# Fitting a minibinder to a helix-turn-helix regulator

How can a small helical protein cover a patch of oily side chains while accommodating the charges and exposed backbone around it? That is the problem posed by this site on a helix-turn-helix transcriptional regulator from Eubacteriales. All structures and binding effects described here are computed, not measured.

Target sequence: MGKELQKRKERRGNTLHVDVNRLKGKTVERGMTGEEMAKELGISQSTYYRKLGSGGVTFTLAQTFKIADILNLSESERIAIFFAD

Starting 93-residue binder: SEEIKEKLIEEVEKLIEALKENDWEEIKSSEDIRQEIKMLAFLFIVFGPKDPKDVKDAIKFFEEAFDELKKGNPSAEKKLLSLFEKFLEELKS

Predicted structure:
């Protein structure tokens, strides 16, 4: 009875990713540093860089939306970054 | 756009099936499943409410459901299932 969860566990990192490189690129495009991003999120620099280094999947939902707002991401950009294949 | 929507429908259908079939201890123990649920919740909100208050309320609702899921509260599965079934209906309409 756990077939679908077992399949999801066995998918190597699942099919959904955060495109951290594009996120970093948008950050630079908006003239922001990672330090400034961390400050806006209310977290330490080390925490912010650690979350990016872990593939971006450890940002909370609230943090993810805050990042999208800070960077003024369009709907298509939000999808491209946070629902990457 | 249409390809993303079709992929999203497929992933939401798979998640709904998993939530219906699996015991909650397997969901609780799998960080990958919880992260996938979070990513789908993000898209639910992106494609859903446009009023800033409704967006904020949806974020709060999902964050509470995730916390309950991690802590083992059995109501979290029902909350998420109900919302993802509604999301699926809206995606297919």
């Amino acid at each position: 009875m756990g077939k679908e969860l077992q399949k999801r566990k066995e998918r190597r990192g699942n099919t959904l990713h955060v495109d951290v490189n594009r996120l970093k690129g948008k950050t630079v495009e908006r003239g922001m540093t990672g330090e400034e991003m961390a400050k806006e999120l209310g977290i330490s620099q080390s925490t912010y860089y650690r979350k990016l280094g872990s593939g971006g999947v450890t940002f909370t939902l609230a943090q993810t939306f805050k990042i999208a707002d800070i960077l003024n991401l369009s709907e298509s950009e939000r999808i491209a970054i946070f629902f990457a294949d | 756009s249409e390809e993303i929507k079709e992929k999203l429908i497929e992933e939401v259908e798979k998640l709904i099936e998993a939530l219906k079939e699996n015991d909650w201890e397997e969901i609780k123990s799998s960080e990958d499943i919880r992260q996938e649920i979070k990513m789908l919740a993000f898209l639910f909100i992106v494609f859903g409410p446009k009023d800033p208050k409704d967006v904020k309320d949806a974020i709060k609702f999902f964050e509470e459901a995730f916390d309950e899921l991690k802590k083992g509260n059995p109501s979290a599965e029902k909350k998420l299932l109900s919302l993802f079934e509604k999301f699926l209906e809206e995606l297919k309409s």

The binder's third helix lies across target Leu16, Leu61, Phe65, Phe82 and Phe83, flanked by its first and fourth helices. Each variant is built on and compared with the template, the best design so far.

## I33P

What happens when proline replaces this third-helix isoleucine?

Result: Predicted affinity increases, and I33P enters the template. Ile33 packs against target Leu5 and Arg8, whereas proline has no stable partner. The binder shifts, losing Glu11's salt bridge to target Arg8 but bringing Glu11 and Leu15 onto target Phe83. The benefit may come from this repositioning.

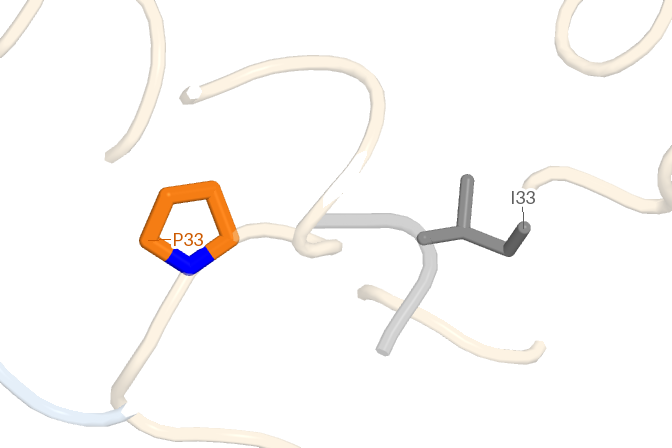
I33P, with the old binder overlaid on the new pose: the old side chain is gray, the new one orange, and target residues, blue in other close-ups, are too distant to appear. Throughout, dashed lines are the polar contacts of just the one model drawn; a bond that most other predictions lack is treated as absent in the text.

## L43V

How does a shorter side chain fare in the middle of helix 3?

Result: The variant increases predicted affinity and becomes the template. Valine keeps leucine's contact with target Phe83, and binder Val46 gains target Arg78. Less bulk may let the helix settle more comfortably.

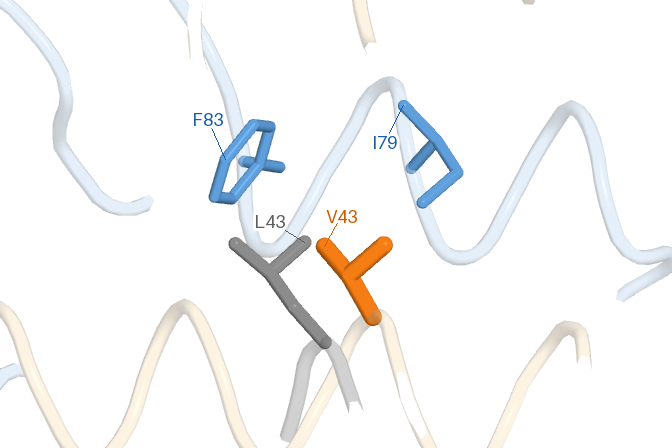
L43V beside target Ile79 and Phe83.

## E26H + P33G + F66L

What follows from changing helices 2, 3 and 4 together?

Result: Predicted affinity increases, so all three mutations carry forward. Binder positions 26 and 33 lack steady contacts before and after, while Leu66 loses the phenylalanine's packing against target Leu61. The contacts do not explain the gain.

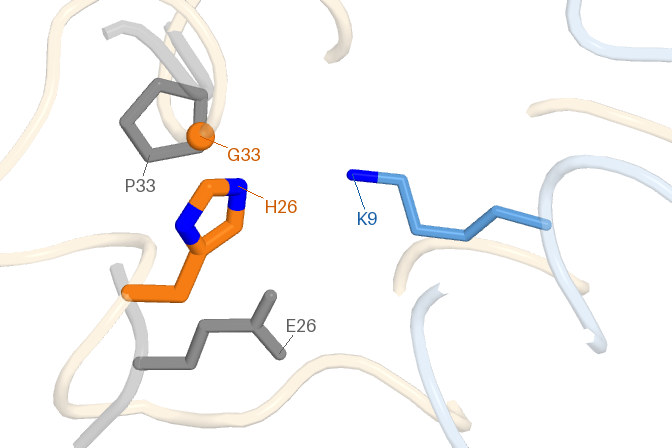
E26H and P33G near target Lys9, with the old binder overlaid on the new pose.

## N22K + I45T

What comes of a loop lysine plus a threonine in helix 3?

Result: Predicted affinity decreases sharply, and no reliable complex emerges. Binder Asn22 has no steady partner, but Ile45 rests on target Leu61 and Phe65. A smaller, polar threonine plausibly suits that oily surface poorly, though the mutations are not separated.

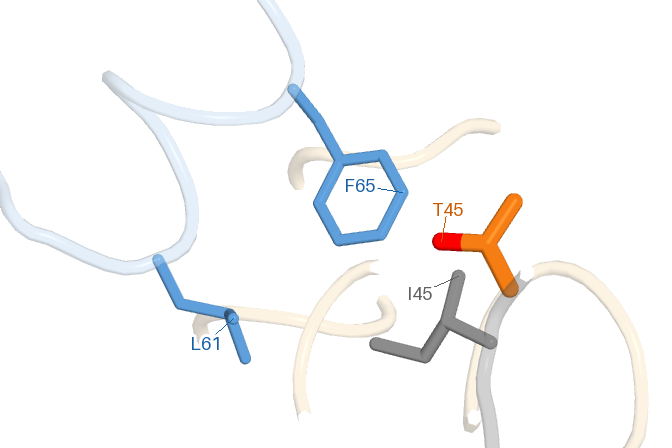
I45T overlaid on the template's pose, by target Leu61 and Phe65.

## M39G

What does removing this third-helix side chain do?

Result: It causes a large decrease in predicted affinity. Met39 packs against target Leu16, His17 and Phe83; glycine only grazes Leu16 and Phe83. The loss probably leaves a hydrophobic gap, and glycine may also loosen the helix.

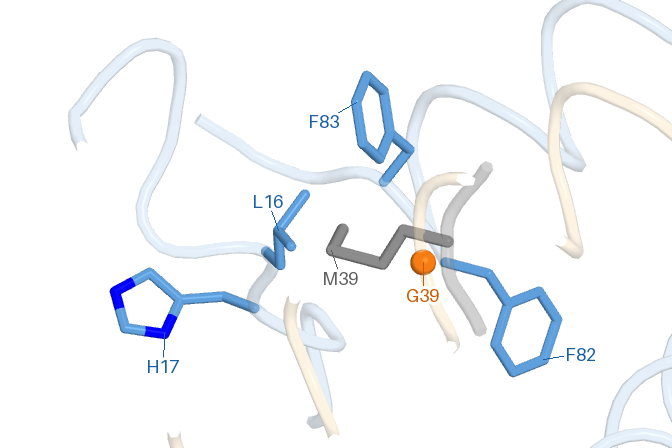
M39G among target Leu16, His17, Phe82 and Phe83.

## Q35W + I45F

How do two aromatic rings in helix 3 fare?

Result: Predicted affinity decreases steeply, leaving no trustworthy pose. In the template, Gln35 meets target Val57, and Ile45 meets target Leu61 and Phe65. Either ring could be too bulky.

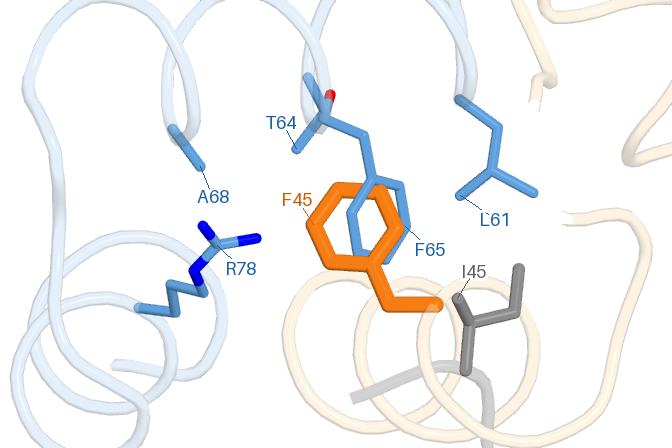
I45F overlaid on the template's pose, near target Leu61, Thr64, Phe65 and Arg78.

## D23E + F42L

What if a loop acid lengthens while helix 3 trades a ring for leucine?

Result: A large decrease in predicted affinity follows. Leu42 keeps target Thr64 and Phe65 but exchanges Phe42's contacts with target Arg78 and Phe82 for Leu61 and Phe83. The binder moves, and Glu23, unlike the aspartate, hydrogen-bonds to backbone near the target's N-terminus. Leucine may fill the ring's space poorly, though its effect is not isolated.

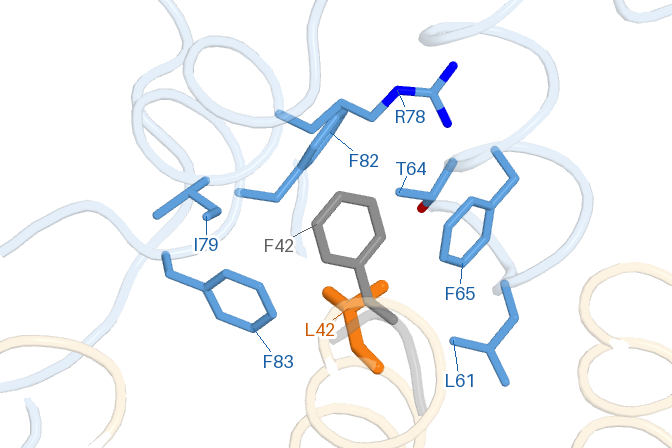
F42L amid target Leu61, Thr64, Phe65, Arg78, Phe82 and Phe83.

## I4A + E11L

What is the effect of a smaller residue and a lost charge in helix 1?

Result: Predicted affinity decreases. Leu11 preserves glutamate's packing on target Leu16 and Phe83 without its like charge near target Asp85, while Ala4 loses a faint touch on target Ser76. The pose shifts, however, separating binder Lys7 from target Asp85 and binder Leu8 from target Phe83. These losses may outweigh any relief from repulsion.

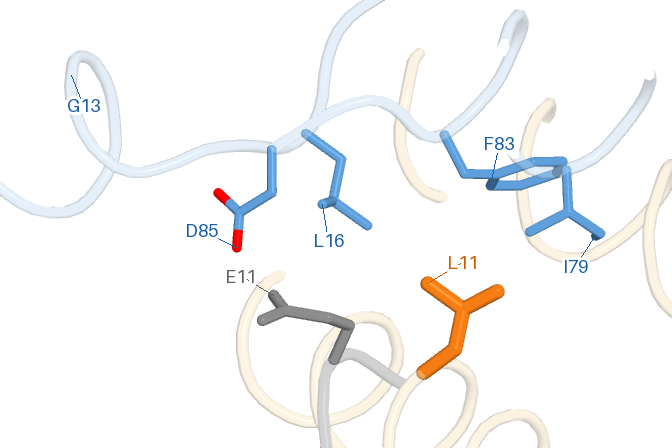
E11L near target Leu16, Phe83 and Asp85.

## H26W + F62Q

How does adding a ring to helix 2 and removing one from helix 4 turn out?

Result: The pair greatly decreases predicted affinity. Unlike histidine, Trp26 packs along the target's N-terminal stretch, including Leu5, Arg8 and Arg12, and the binder shifts. Gln62 still touches target Leu61 but probably covers it less well than phenylalanine. Added contacts need not mean a better fit.

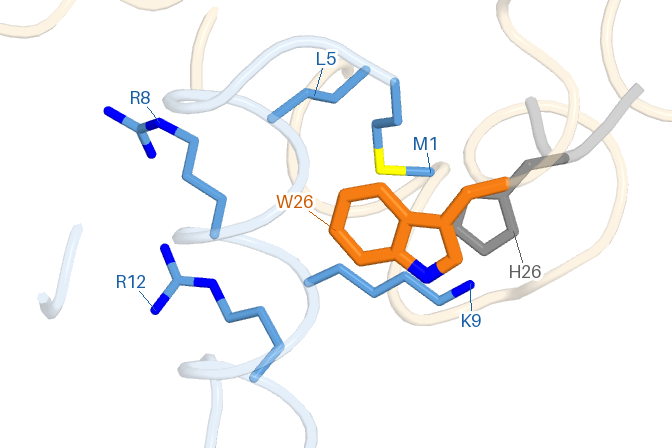
H26W against target Met1, Leu5, Arg8, Lys9 and Arg12.

## K38R + M39G

What happens when arginine and glycine sit side by side in helix 3?

Result: Predicted affinity decreases heavily. Lys38 hydrogen-bonds to the backbone of target Val57 and Phe59; arginine instead lies against target Thr60 and Leu61 in an altered pose. Gly39 again sheds most of methionine's packing. Since M39G is damaging alone, arginine's share is uncertain.

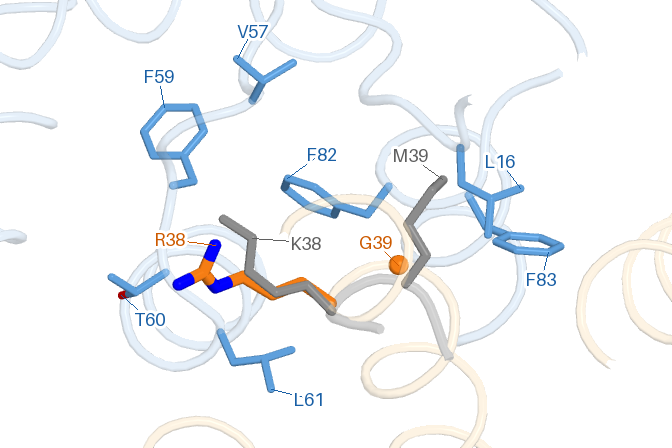
K38R and M39G near target Leu16, Val57, Phe59, Thr60, Leu61 and Phe83.

## V12A + D23H + Q35E

How do mutations in helix 1, a loop and helix 3 combine?

Result: Together they decrease predicted affinity substantially. Ala12 loses valine's slight contact with target Phe83, position 23 stays unengaged, and Glu35 keeps glutamine's contact with target Val57. As the binder shifts, its Glu11 leaves target Phe83 and its Leu15 leaves target Leu16. No single cause stands out.

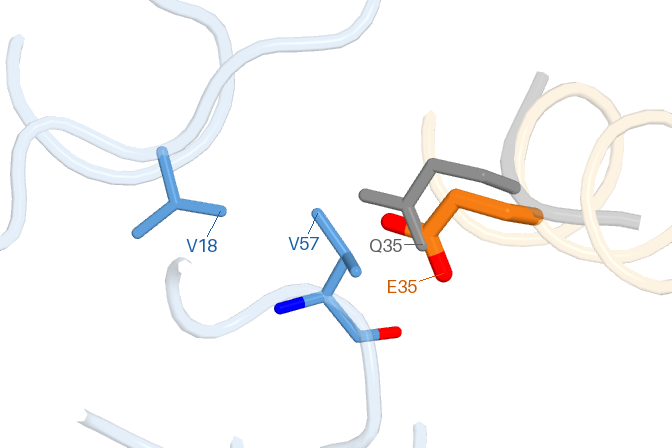
Q35E beside target Val18 and Val57.

## E17D + K50N

What does shortening a first-helix acid and neutralizing a loop lysine do?

Result: Predicted affinity decreases. Asp17 forms a salt bridge with target Lys7 that glutamate lacks, while Asn50 gives up lysine's marginal contact with target Glu75. Binder Leu15 loses target Leu16, and binder Glu21 approaches the like-charged target Glu4, which may offset the new bridge.

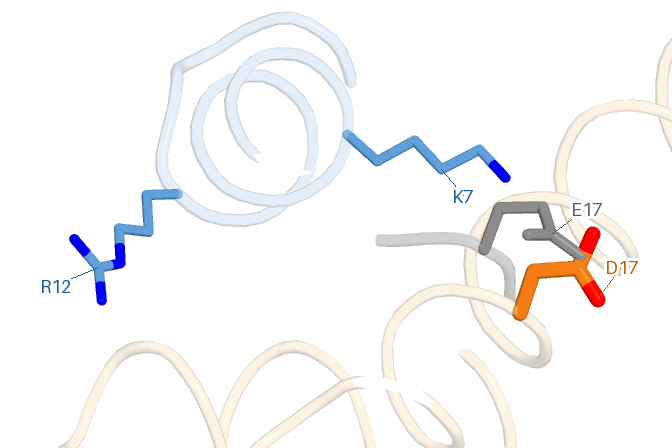
E17D near target Lys7 and Arg12.

## D23E + V46Y

What follows when a longer loop acid accompanies a tyrosine in helix 3?

Result: There is a steep decrease in predicted affinity. Val46 packs against target Phe65 and Glu75; tyrosine keeps Glu75 but trades Phe65 for Arg78. Glu23 merely brushes target Leu5. Binder Leu8 and Glu11 slide off target Phe83, perhaps because the ring displaces the binder.

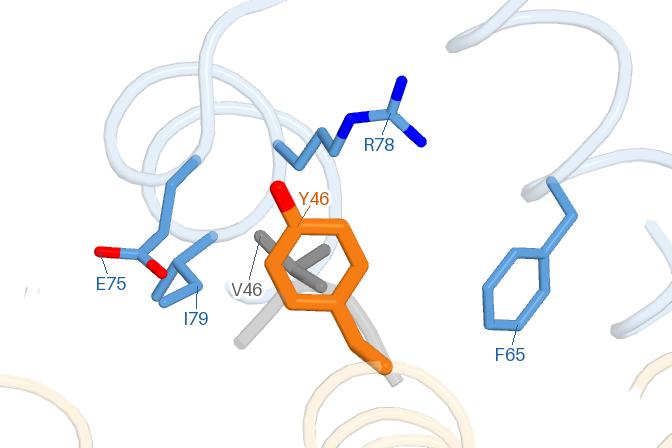
V46Y among target Phe65, Glu75, Arg78 and Ile79.

## M39A + V43I

What if one third-helix side chain shrinks while its neighbor grows?

Result: Predicted affinity decreases greatly. Ala39 retains target Leu16 and Phe83 but loses methionine's reach to His17, while Ile43, like valine, meets target Phe83. Alanine favors helices, so this outcome alongside M39G hints that missing bulk matters, although isoleucine may contribute.

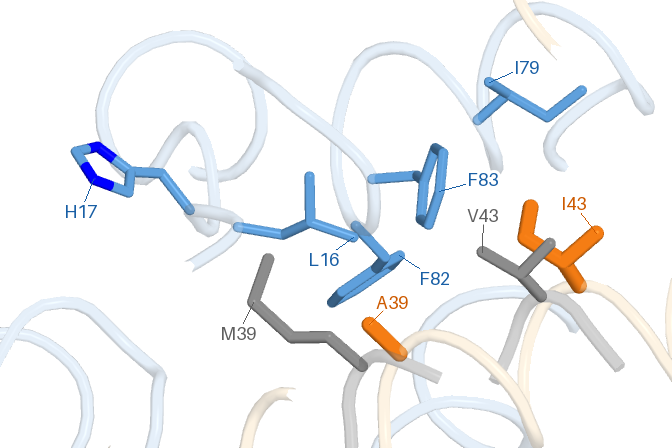
M39A and V43I by target Leu16, His17, Ile79, Phe82 and Phe83.

## E36N + E63D

How does shortening acidic residues in helices 3 and 4, and neutralizing the first, turn out?

Result: Predicted affinity increases, and both mutations join the template. Asn36 drops glutamate's faint contact with target Asn14. Asp63 keeps the hydrogen bonds to the backbone of target Leu61 and Ala62 and adds packing on target Thr60; binder Ile59 gains target Leu61. The shorter acid may draw helix 4 closer, but neither mutation is tested alone.

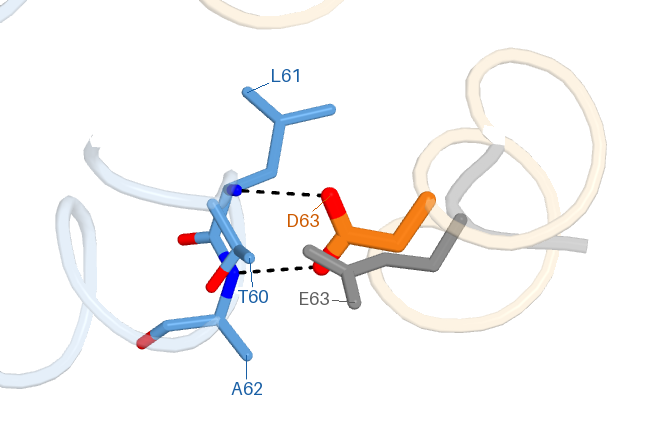
E63D beside target Thr60, Leu61 and Ala62.

## V46E

What does an acid do at this third-helix position?

Result: It decreases predicted affinity. Glu46 forms a salt bridge with target Arg78, but sits near the like-charged target Glu75 and loses valine's packing on target Phe65. As with tyrosine, reaching Arg78 seems a poor exchange for Phe65.

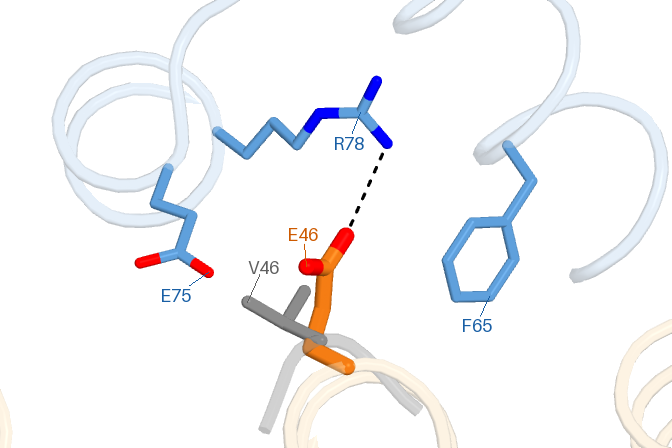
V46E near target Phe65, Glu75 and Arg78.

## L8F

How does an aromatic ring fare here in helix 1?

Result: Predicted affinity decreases. Leu8 packs against target Phe83, which the larger ring hardly reaches. The binder repositions, taking Glu11 off target Phe83 and Leu15 off target Leu16, so leucine's shape probably fits better.

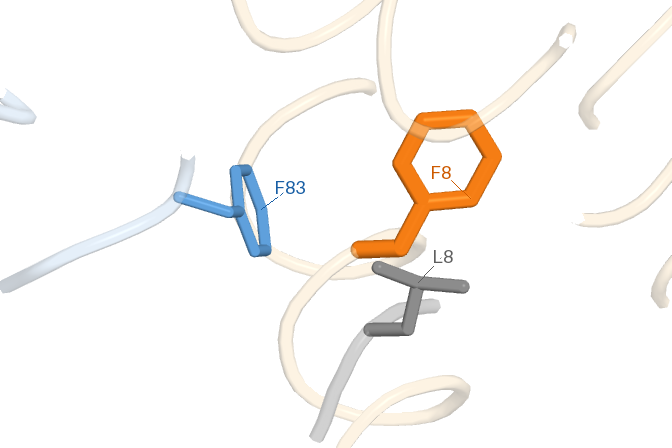
L8F by target Phe83, with the old binder overlaid on the new pose.

## A41F

What happens when this third-helix alanine becomes phenylalanine?

Result: The decrease in predicted affinity is large. Both residues touch target Leu61, but the pose changes and binder Leu8 and Glu11 lose target Phe83. The ring likely acts as a wedge.

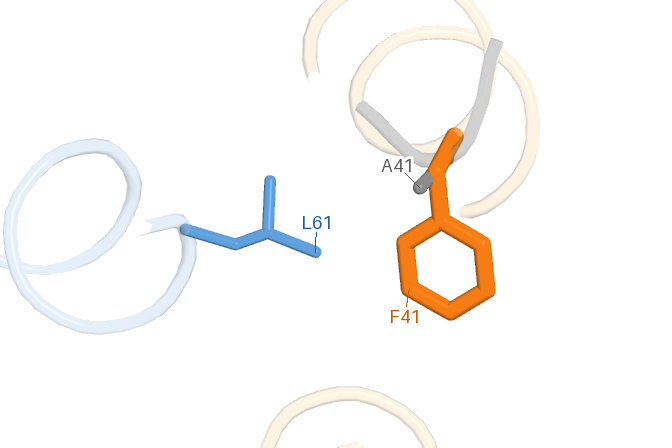
A41F against target Leu61.

## What this target wants

The best design carries E26H + I33G + E36N + L43V + E63D + F66L. Its modelled interface is confident, and its predicted affinity is far above that of the start.

Final sequence: SEEIKEKLIEEVEKLIEALKENDWEHIKSSEDGRQNIKMLAFVFIVFGPKDPKDVKDAIKFFDEALDELKKGNPSAEKKLLSLFEKFLEELKS

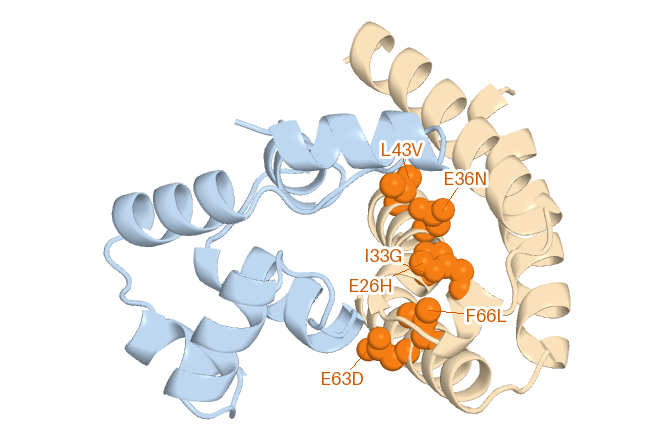
The final complex, with the target pale blue, the binder pale orange and side chains differing from the start as orange spheres.

The predictions favor a closely fitted hydrophobic face on binder helix 3. Position 39 needs a long side chain like methionine against target Leu16, His17 and Phe83. Compact residues suit the positions nearby: Ala41 by target Leu61, Val43 by target Phe83 and Val46 by target Phe65. Binder Phe42 and Ile45 also look worth keeping, though they are only changed in combinations.

On the flanks, the favored design holds Leu8 and Leu15 against target Phe83, and Ile59, Phe62 and Leu66 against target Leu61. Binder Lys38 and Asp63 supply hydrogen bonds to exposed target backbone.

The predictions argue against truncating binder position 39, placing rings at 8 or 41, and trading hydrophobic packing for a salt bridge at 46. New contacts with the target's N-terminal stretch appear to be no substitute for covering its oily patch.